A lone tryptophan, the only one in the chain, sat among tyrosines and acidic side chains on a mostly helical face of this bacterial toxin. That face was the site for a nanobody (VHH), edited in successive variants that were each compared with the running best.

Target: MASYKLSSAAESDLKRIWFRGLDEFGETQADAYYYRFIERFEQLAEQPYIAPAVDDIRQGYRRAVCGVDNIYYRIHGDSIKIMRVLGRQDAQLNL

Starting nanobody: QVQLVESGGGLVQPGRSLRLSCAASGYISRHYILAWYRQAPGKQRELVASIPYFGFTKYADSVKGRFTISRDNGKNTVYLQMNSLKPEDTAVYYCNVRGRKYWGQGTQVTVSS

A model of the two together, with the target as the first chain:
């Protein structure tokens, strides 16, 4: 089965997004949004090339949309590594 | 989706211990947040403990120091170790992915002299 791993930065990004969602919308909405990312990561692991490359932002990265955030990942052989999860305005500053 | 089946409940005396098990019948991502809930007759279902991928395990105040949630991803199993049981712990205990709305039958825990 195709797999994914999270970088430490991507884990921190998800934690920040979850805590922000908890504060603004409550636990149910924060969990639901978190699960959308998990499902999206599994999709991307199964079809790594479905999202466009964004080499102009960062060499070797691909970008997929999830809600109001972007998932930045790299392909490593038969698996993918999730590098960051960032809102639209954050990509230039945090990649 | 994944079926979760609770077991390990029973009738015990106050001060005793039980260990509840929750077995998943299929793939469950280690990144899912698993939780134990309980519902006493006439009361709302309440979160007892959760074990997320990130952050800390969470416990209801009424069970802190007495209950421990744990997870064995190799066996697709989540446990709730319940020590120093009190009559107010009497309830049907449910295991679920946190936020999911469909519930199994649960497992009855009764703490009585």
């Amino acid at each position: 089965m195709a797999s994914y791993k999270l970088s430490s930065a991507a884990e921190s990004d998800l934690k920040r997004i979850w805590f922000r969602g908890l504060d603004e919308f409550g636990e149910t909405q924060a969990d639901a949004y978190y699960y959308r990312f998990i499902e999206r990561f599994e999709q991307l692991a199964e079809q790594p090339y479905i999202a466009p490359a964004v080499d102009d932002i960062r060499q070797g990265y691909r970008r997929a949309v999830c809600g109001v955030d972007n998932i930045y990942y790299r392909i490593h052989g038969d698996s993918i590594k999730i590098m960051r999860v960032l809102g639209r305005q954050d990509a230039q500053l945090n990649l | 989706q994944v079926q979760l089946v609770e077991s390990g409940g029973g009738l015990v005396q106050p001060g005793r211990s039980l260990r509840l098990s929750c077995a998943a019948s299929g793939y469950i991502s280690r990144h899912y947040i698993l939780a134990w809930y309980r519902q006493a007759p006439g009361k709302q279902r309440e979160l007892v403990a959760s074990i997320p991928y990130f952050g800390f395990t969470k416990y209801a105040d009424s069970v802190k120091g007495r209950f421990t949630i744990s997870r064995d991803n190799g066996k697709n199993t989540v446990y709730l170790q319940m020590n120093s049981l009190k009559p107010e712990d009497t309830a049907v205990y449910y295991c679920n992915v946190r936020g999911r709305k469909y519930w199994g039958q649960g497992t009855q825990v009764t703490v009585s002299s």

All the structures and effects below came from computer prediction, and none was measured. Numbering runs sequentially along each chain, so it differs from standard antibody schemes. The starting nanobody had no reliably modelled position on the toxin.

## Variant 1: I33S and F54K

The binder's I33 in CDR1 became a small, polar serine, and its F54 in CDR2 became a charged lysine. Neither old residue had contacts that could be trusted.

This variant was predicted to bind less strongly, and it was set aside. Its placement stayed uncertain. Giving up hydrophobic surface may have hurt, but the two edits could not be judged separately.

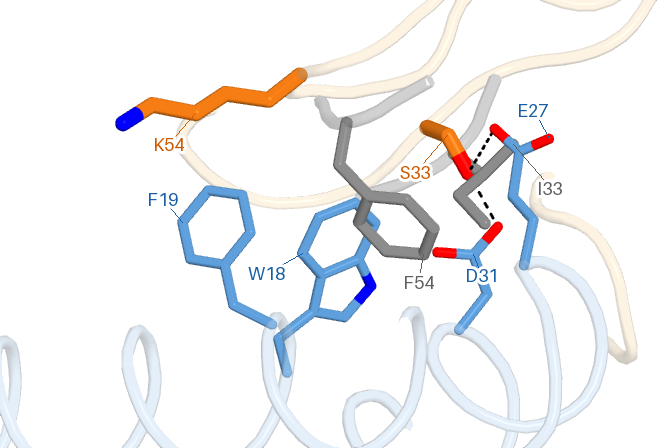
I33S and F54K near the target's W18, F19, E27 and D31, with the old binder laid onto the new pose, old side chains in gray, new ones in orange and target residues in blue. Each close-up shows one of several predicted models, with close polar atoms joined by dashes; a bond that most other predictions lack is treated as absent in the text.

## Variant 2: F54H

Here the binder's F54, with no known partners, was changed alone to histidine, a smaller and more polar ring.

The nanobody was predicted to hold the target more loosely, so phenylalanine stayed. There was still no dependable pose, and a preference for a nonpolar residue here was only a guess.

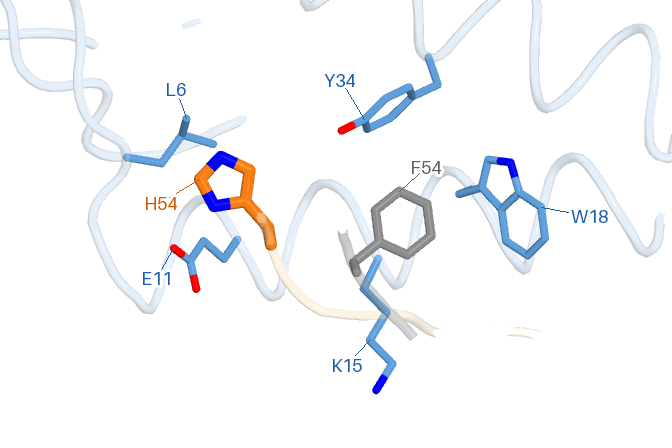
F54H with the target's L6, E11, K15, W18 and Y34.

## Variant 3: R98K

In the binder's CDR3, R98 became lysine, keeping the positive charge without the broad guanidinium group. The arginine's contacts were unknown.

The modelled association was about as strong as in the running best, and the edit was not kept. With neither version convincingly docked, the tie said little about this position.

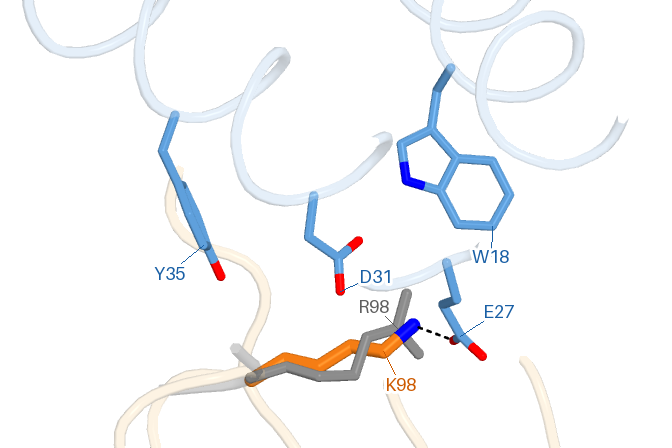
R98K with the target's W18, E27, D31 and Y35.

## Variant 4: I33V

Valine shortened the binder's I33 by one carbon while keeping its branched shape. The isoleucine still had no established contacts.

Predicted affinity came out lower, and the starting sequence remained the running best. No trustworthy pose emerged to explain the loss.

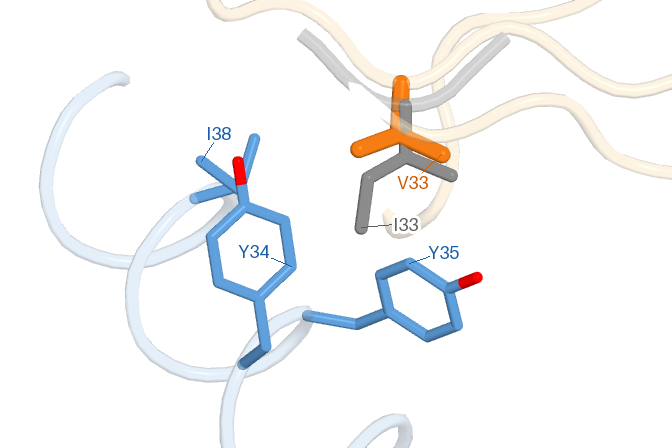
I33V near the target's Y34, Y35 and I38, with the old binder laid onto the new pose.

## Variant 5: S29N

The binder's S29 in CDR1, which had no assignable partners, became asparagine.

The S29N variant was predicted to bind more strongly, and it became the running best. The nanobody now had a credible pose, with N29 hydrogen bonding to the target's Y4, on a strand, and E42, on a helix. An amide reaches farther than a serine hydroxyl and can both donate and accept hydrogen bonds, which plausibly let it bridge those residues and anchor the loop.

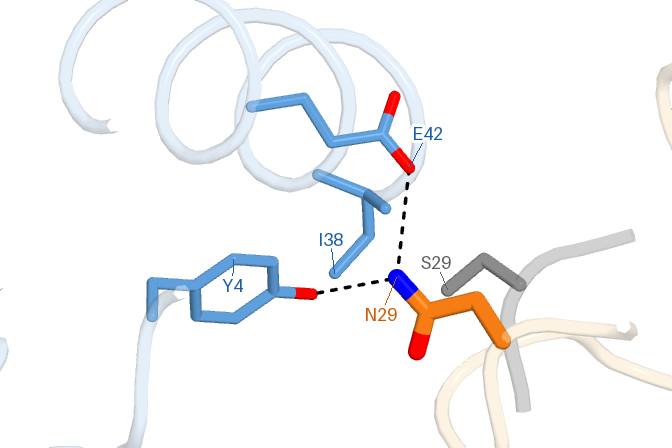
S29N with the target's Y4, I38 and E42.

## Variant 6: K58N, G99L and R100K

The binder's K58 in CDR2 had rested against the target's E27 and formed a salt bridge with it. G99 and R100 in CDR3 had made no lasting contact.

With these edits, the nanobody was modelled as binding more tightly, and all three were carried forward. N58 still lay against E27, now with a hydrogen bond. L99 packed against the target's Y35, K100 found no stable partner, and the binder's I33 gained contact with the target's D31. Leucine covering an aromatic ring was an appealing explanation, but no edit was tested alone.

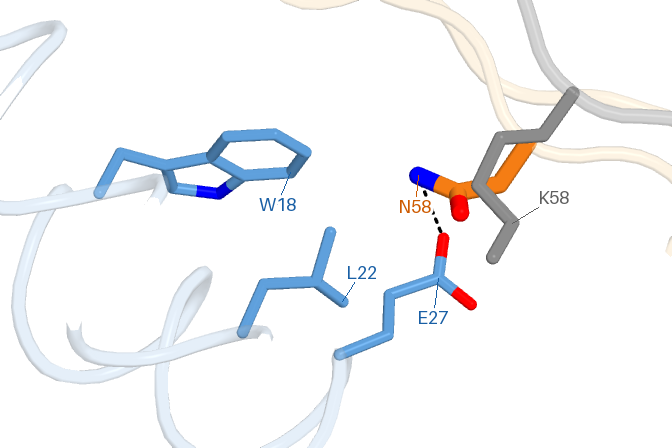
K58N with the target's W18, L22 and E27.

## Variant 7: Y53N

The binder's Y53 in CDR2 had leaned on the target's E11 and hydrogen bonded to it. Asparagine offered polar groups on a much shorter side chain.

The computed interaction was roughly as strong as in the running best, which stayed in place. N53 only grazed the target's Y34, and the binder's Y32 lost its hydrogen bond to the target's E42. Apparently neither that bond nor the tyrosine's hold on E11 contributed much.

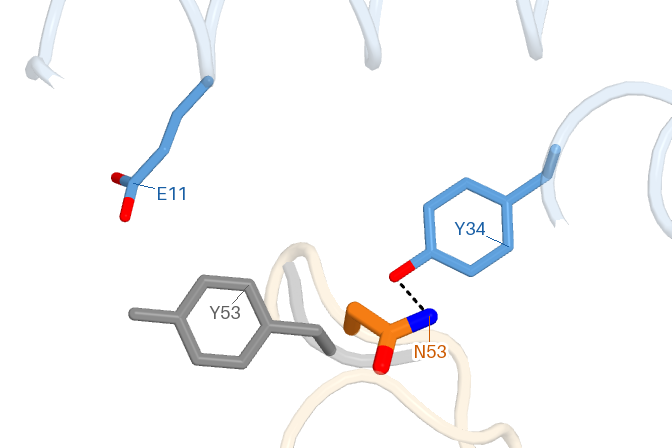
Y53N with the target's E11 and Y34.

## Variant 8: N29S, L99G and K100R

Three binder positions returned to their starting residues. N29 had linked the target's Y4 and E42, L99 had covered its Y35, and K100 had lacked a regular partner.

Expected affinity fell sharply, and the variant was dropped. The pose became unreliable again. This fitted the earlier evidence for N29, although the CDR3 reversions may have shared the blame.

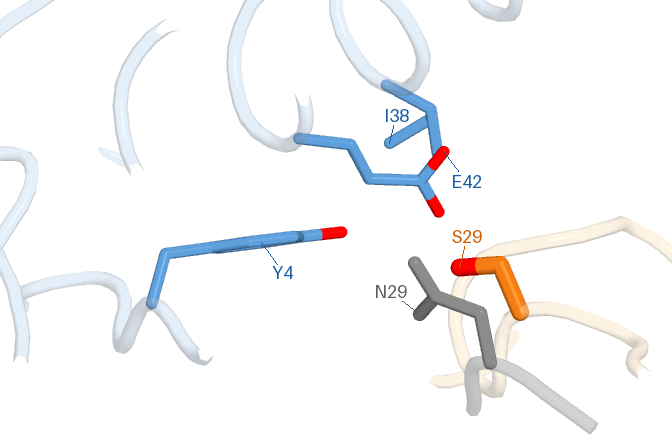
N29S with the target's Y4, I38 and E42.

## Variant 9: I33T

The binder's I33 had nestled against the target's D31, Y34 and Y35, with a backbone hydrogen bond to Y35. Threonine kept the branching and introduced a hydroxyl.

The I33T variant was expected to bind about as strongly, and isoleucine was retained. T33 traded the packing for a hydrogen bond to D31 and preserved the backbone bond.

Elsewhere, the binder's R98 gained packing and a salt bridge with the target's E27, and N29 met the target's I38. The binder's Y32 lost its bond to E42, and N58 stopped packing against E27. Gains and losses seem to have cancelled.

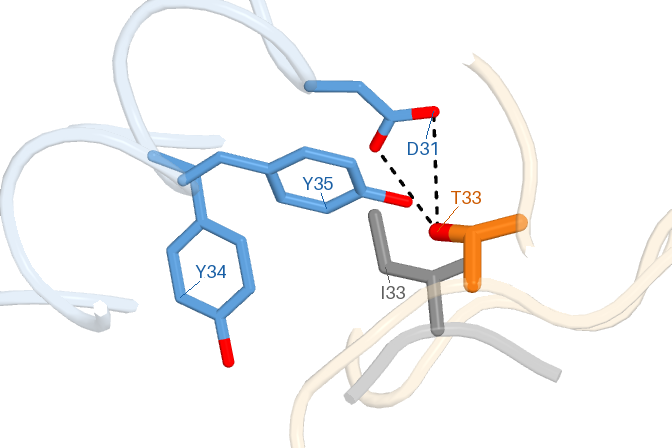
I33T with the target's D31, Y34 and Y35.

## Variant 10: N29L

Leucine, similar in size but nonpolar, replaced the binder's N29, which had hydrogen bonded to the target's Y4 and E42.

The prediction was for far looser binding, so asparagine stayed. The nanobody could no longer be placed with confidence. A leucine side chain cannot hydrogen bond, so this single edit suggested that the polar amide mattered more than its bulk.

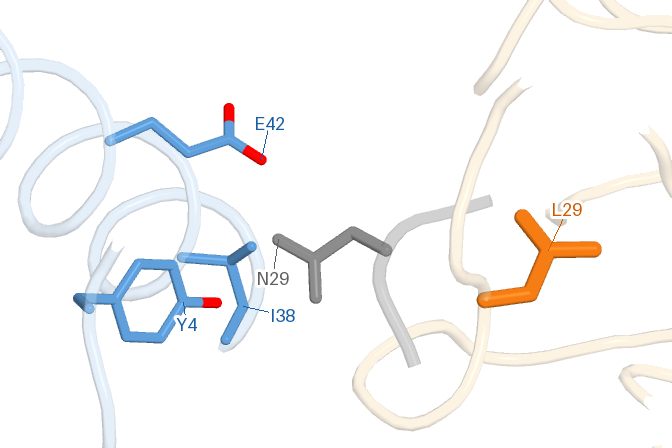
N29L with the target's Y4, I38 and E42.

## Variant 11: Y27S and I33V

Both edits shrank residues in the binder's CDR1. Y27 had touched the target's M1, while I33 had packed against its D31, Y34 and Y35.

The modelled interaction was weaker than in the running best, and neither edit was kept. S27 had no persistent contact. V33 held on to both target tyrosines and the backbone bond but no longer reached D31. Valine had also fared worse alone, making it a reasonable suspect, though the lost M1 contact could have contributed.

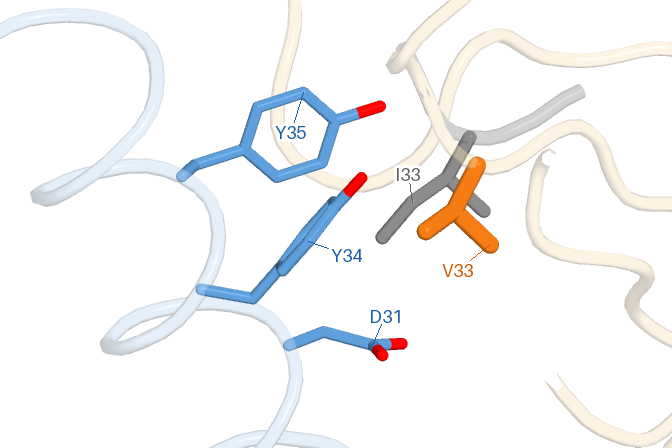
I33V with the target's D31, Y34 and Y35.

## Variant 12: Y32G, Y53R and L99I

The binder's Y32 in CDR1 had lain across the target's Y35 and I38 and hydrogen bonded to E42. Y53 had engaged the target's E11, and L99 had rested on Y35.

Computed affinity was much lower, and the running best stood. No credible pose survived. Glycine removed an entire aromatic side chain and probably loosened the loop, but the new charge at 53 and the altered branching at 99 could not be ruled out.

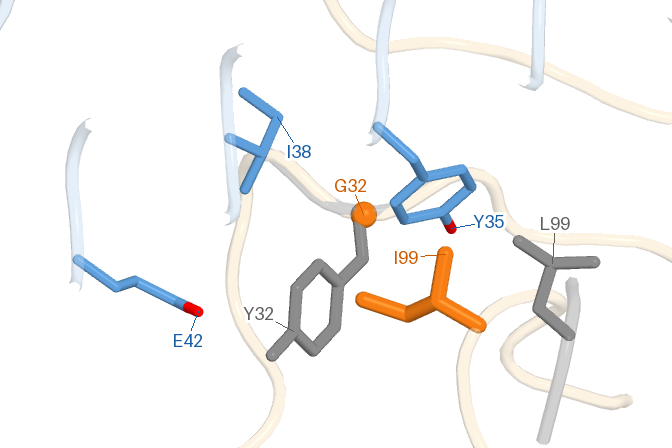
L99I and Y32G near the target's Y35, I38 and E42, with the variant laid onto the earlier design's pose.

## Variant 13: N58R

The binder's N58 had sat against the target's E27 and hydrogen bonded to it. Arginine put a long, positive side chain back at this position.

The N58R variant was computed to bind more strongly, and it took over as the running best. R58 kept the packing and formed a salt bridge with E27, while the binder's R98 gained contact with the target's Y35. Charge pairing likely helped. It may not have been the whole story, since lysine had made that bridge too and had been replaced in a variant that improved.

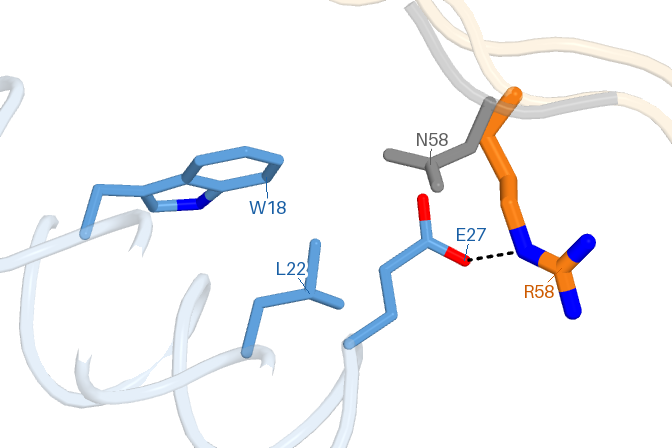
N58R with the target's W18, L22 and E27.

## Variant 14: I33W

Tryptophan placed a large double ring where the binder's I33 had fitted against the target's D31, Y34 and Y35, with its backbone bonded to Y35.

The model predicted much looser binding, and the edit was discarded. W33 touched the same residues but lost the backbone hydrogen bond. The binder's R98 also lost its backbone bond to Y35, and L99 came away from the target's D31 and A32. New packing between the binder's Y32 and the target's E42 did not compensate. The ring probably wedged the neighbouring loops away from the helix.

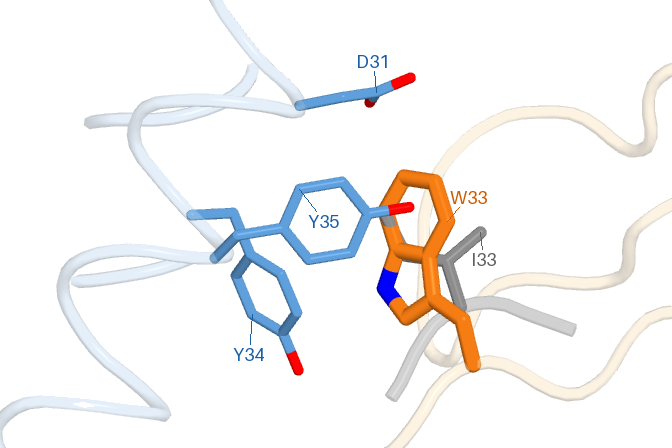
I33W with the target's D31, Y34 and Y35.

## Variant 15: N29Q

Glutamine extended the binder's N29 by one carbon. The asparagine had hydrogen bonded to the target's Y4 and E42 and also packed against Y4.

The predicted hold was weaker than in the running best, so N29 remained. Q29 kept the bond to E42 but left Y4 and settled against the target's I38. The binder's Y32 lost contact with I38, R98 stopped packing against the target's Y35, and K100 lost a salt bridge it had by then formed with the target's E39. The amide seemed to need the right reach as well as the right chemistry.

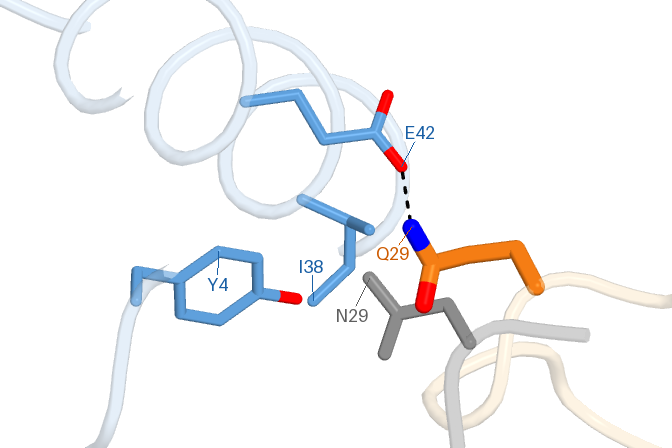
N29Q with the target's Y4, I38 and E42.

## Variant 16: L34M and F54V

The binder's L34 in CDR1 had made no regular contact with the toxin. Its F54 had spread across the target's E11, L14, K15 and Y34.

Predicted affinity rose, and both edits were carried forward. M34 also stayed out of the interface, while V54 touched only K15 and Y34, so the contacts did not explain the gain. Valine may have fitted more easily, or methionine may have adjusted the nanobody's internal packing.

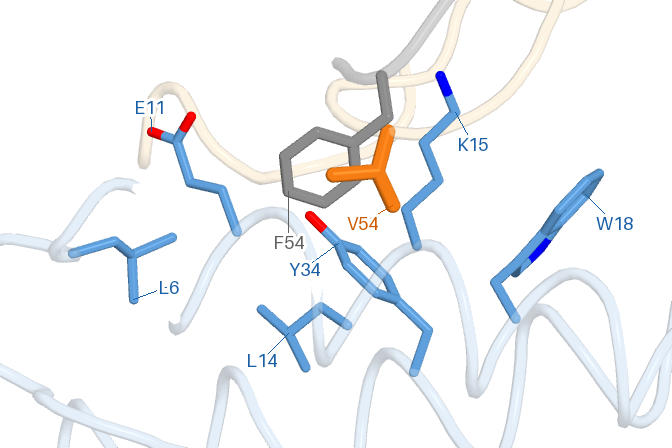
F54V with the target's L6, E11, L14, K15, W18 and Y34.

## Variant 17: P52G, Y53G and R58N

All three edits lay in the binder's CDR2. P52 had lacked a stable partner, and Y53 had packed and hydrogen bonded with the target's E11. R58 had lain against the target's W18 and E27, with salt bridges to E27 and D31.

This variant was predicted to bind more strongly, and it became the running best. G52 made no lasting contact, G53 just brushed the target's Y34, and N58 packed against W18 and E27 while hydrogen bonding to E27.

The binder's S50 gained a hydrogen bond to E27, V54 shifted from the target's Y34 to E11, and F56 moved from the target's L22 to Y34. The binder's Y32 lost its bond to E42. Adjacent glycines may have let the loop reseat itself. Because arginine had beaten asparagine in isolation, the gain could not simply be credited to R58N.

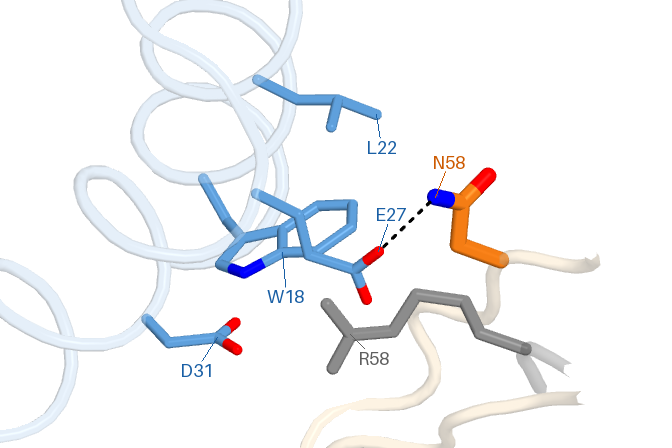
R58N with the target's W18, L22, E27 and D31.

## The resulting design

Variant 17 was the best overall, with a confidently modelled interface and far stronger predicted binding than the start. It carried S29N, L34M, P52G, Y53G, F54V, K58N, G99L and R100K.

Final nanobody: QVQLVESGGGLVQPGRSLRLSCAASGYINRHYIMAWYRQAPGKQRELVASIGGVGFTNYADSVKGRFTISRDNGKNTVYLQMNSLKPEDTAVYYCNVRLKKYWGQGTQVTVSS

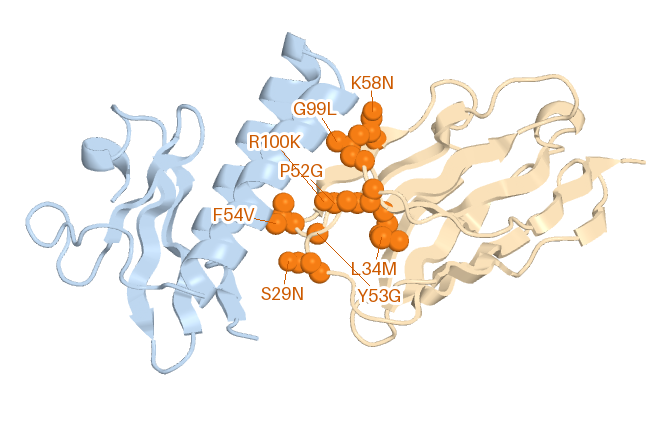
The whole final complex, with the target in pale blue, the binder in pale orange and side chains that differ from the start as orange spheres.

## What the predictions favored

In CDR1, the clearest preference was for asparagine at 29, bridging the target's Y4 and E42. Binder position 33 suited a modest branched residue, isoleucine or threonine, that engaged the target's D31 and kept the backbone bond to Y35. The binder's Y32 covered the target's Y35 and I38. Its H31, never varied, packed against the target's Y4, L6 and I38 and hydrogen bonded to Y4 and Y34.

In CDR2, the best model placed nonpolar residues on the patch around the tryptophan, with V54 against the target's E11, L14 and K15, and F56 against its W18, F19 and Y34. The target's E27 took hydrogen bond donors at binder positions 50 and 58, with arginine or asparagine at 58 depending on the surrounding loop. A large side chain at 53 appeared unnecessary.

In CDR3, leucine at 99 covered the target's D31, A32 and Y35, flanked by positive charges. R98 paired with the target's D31 and hydrogen bonded to T28 and Y35, while K100 paired with E39. The individual worth of these CDR3 residues remained uncertain.

The predictions argued against serine, leucine or glutamine at binder position 29, valine or especially tryptophan at 33, and, more tentatively, histidine at 54 and glycine at 32.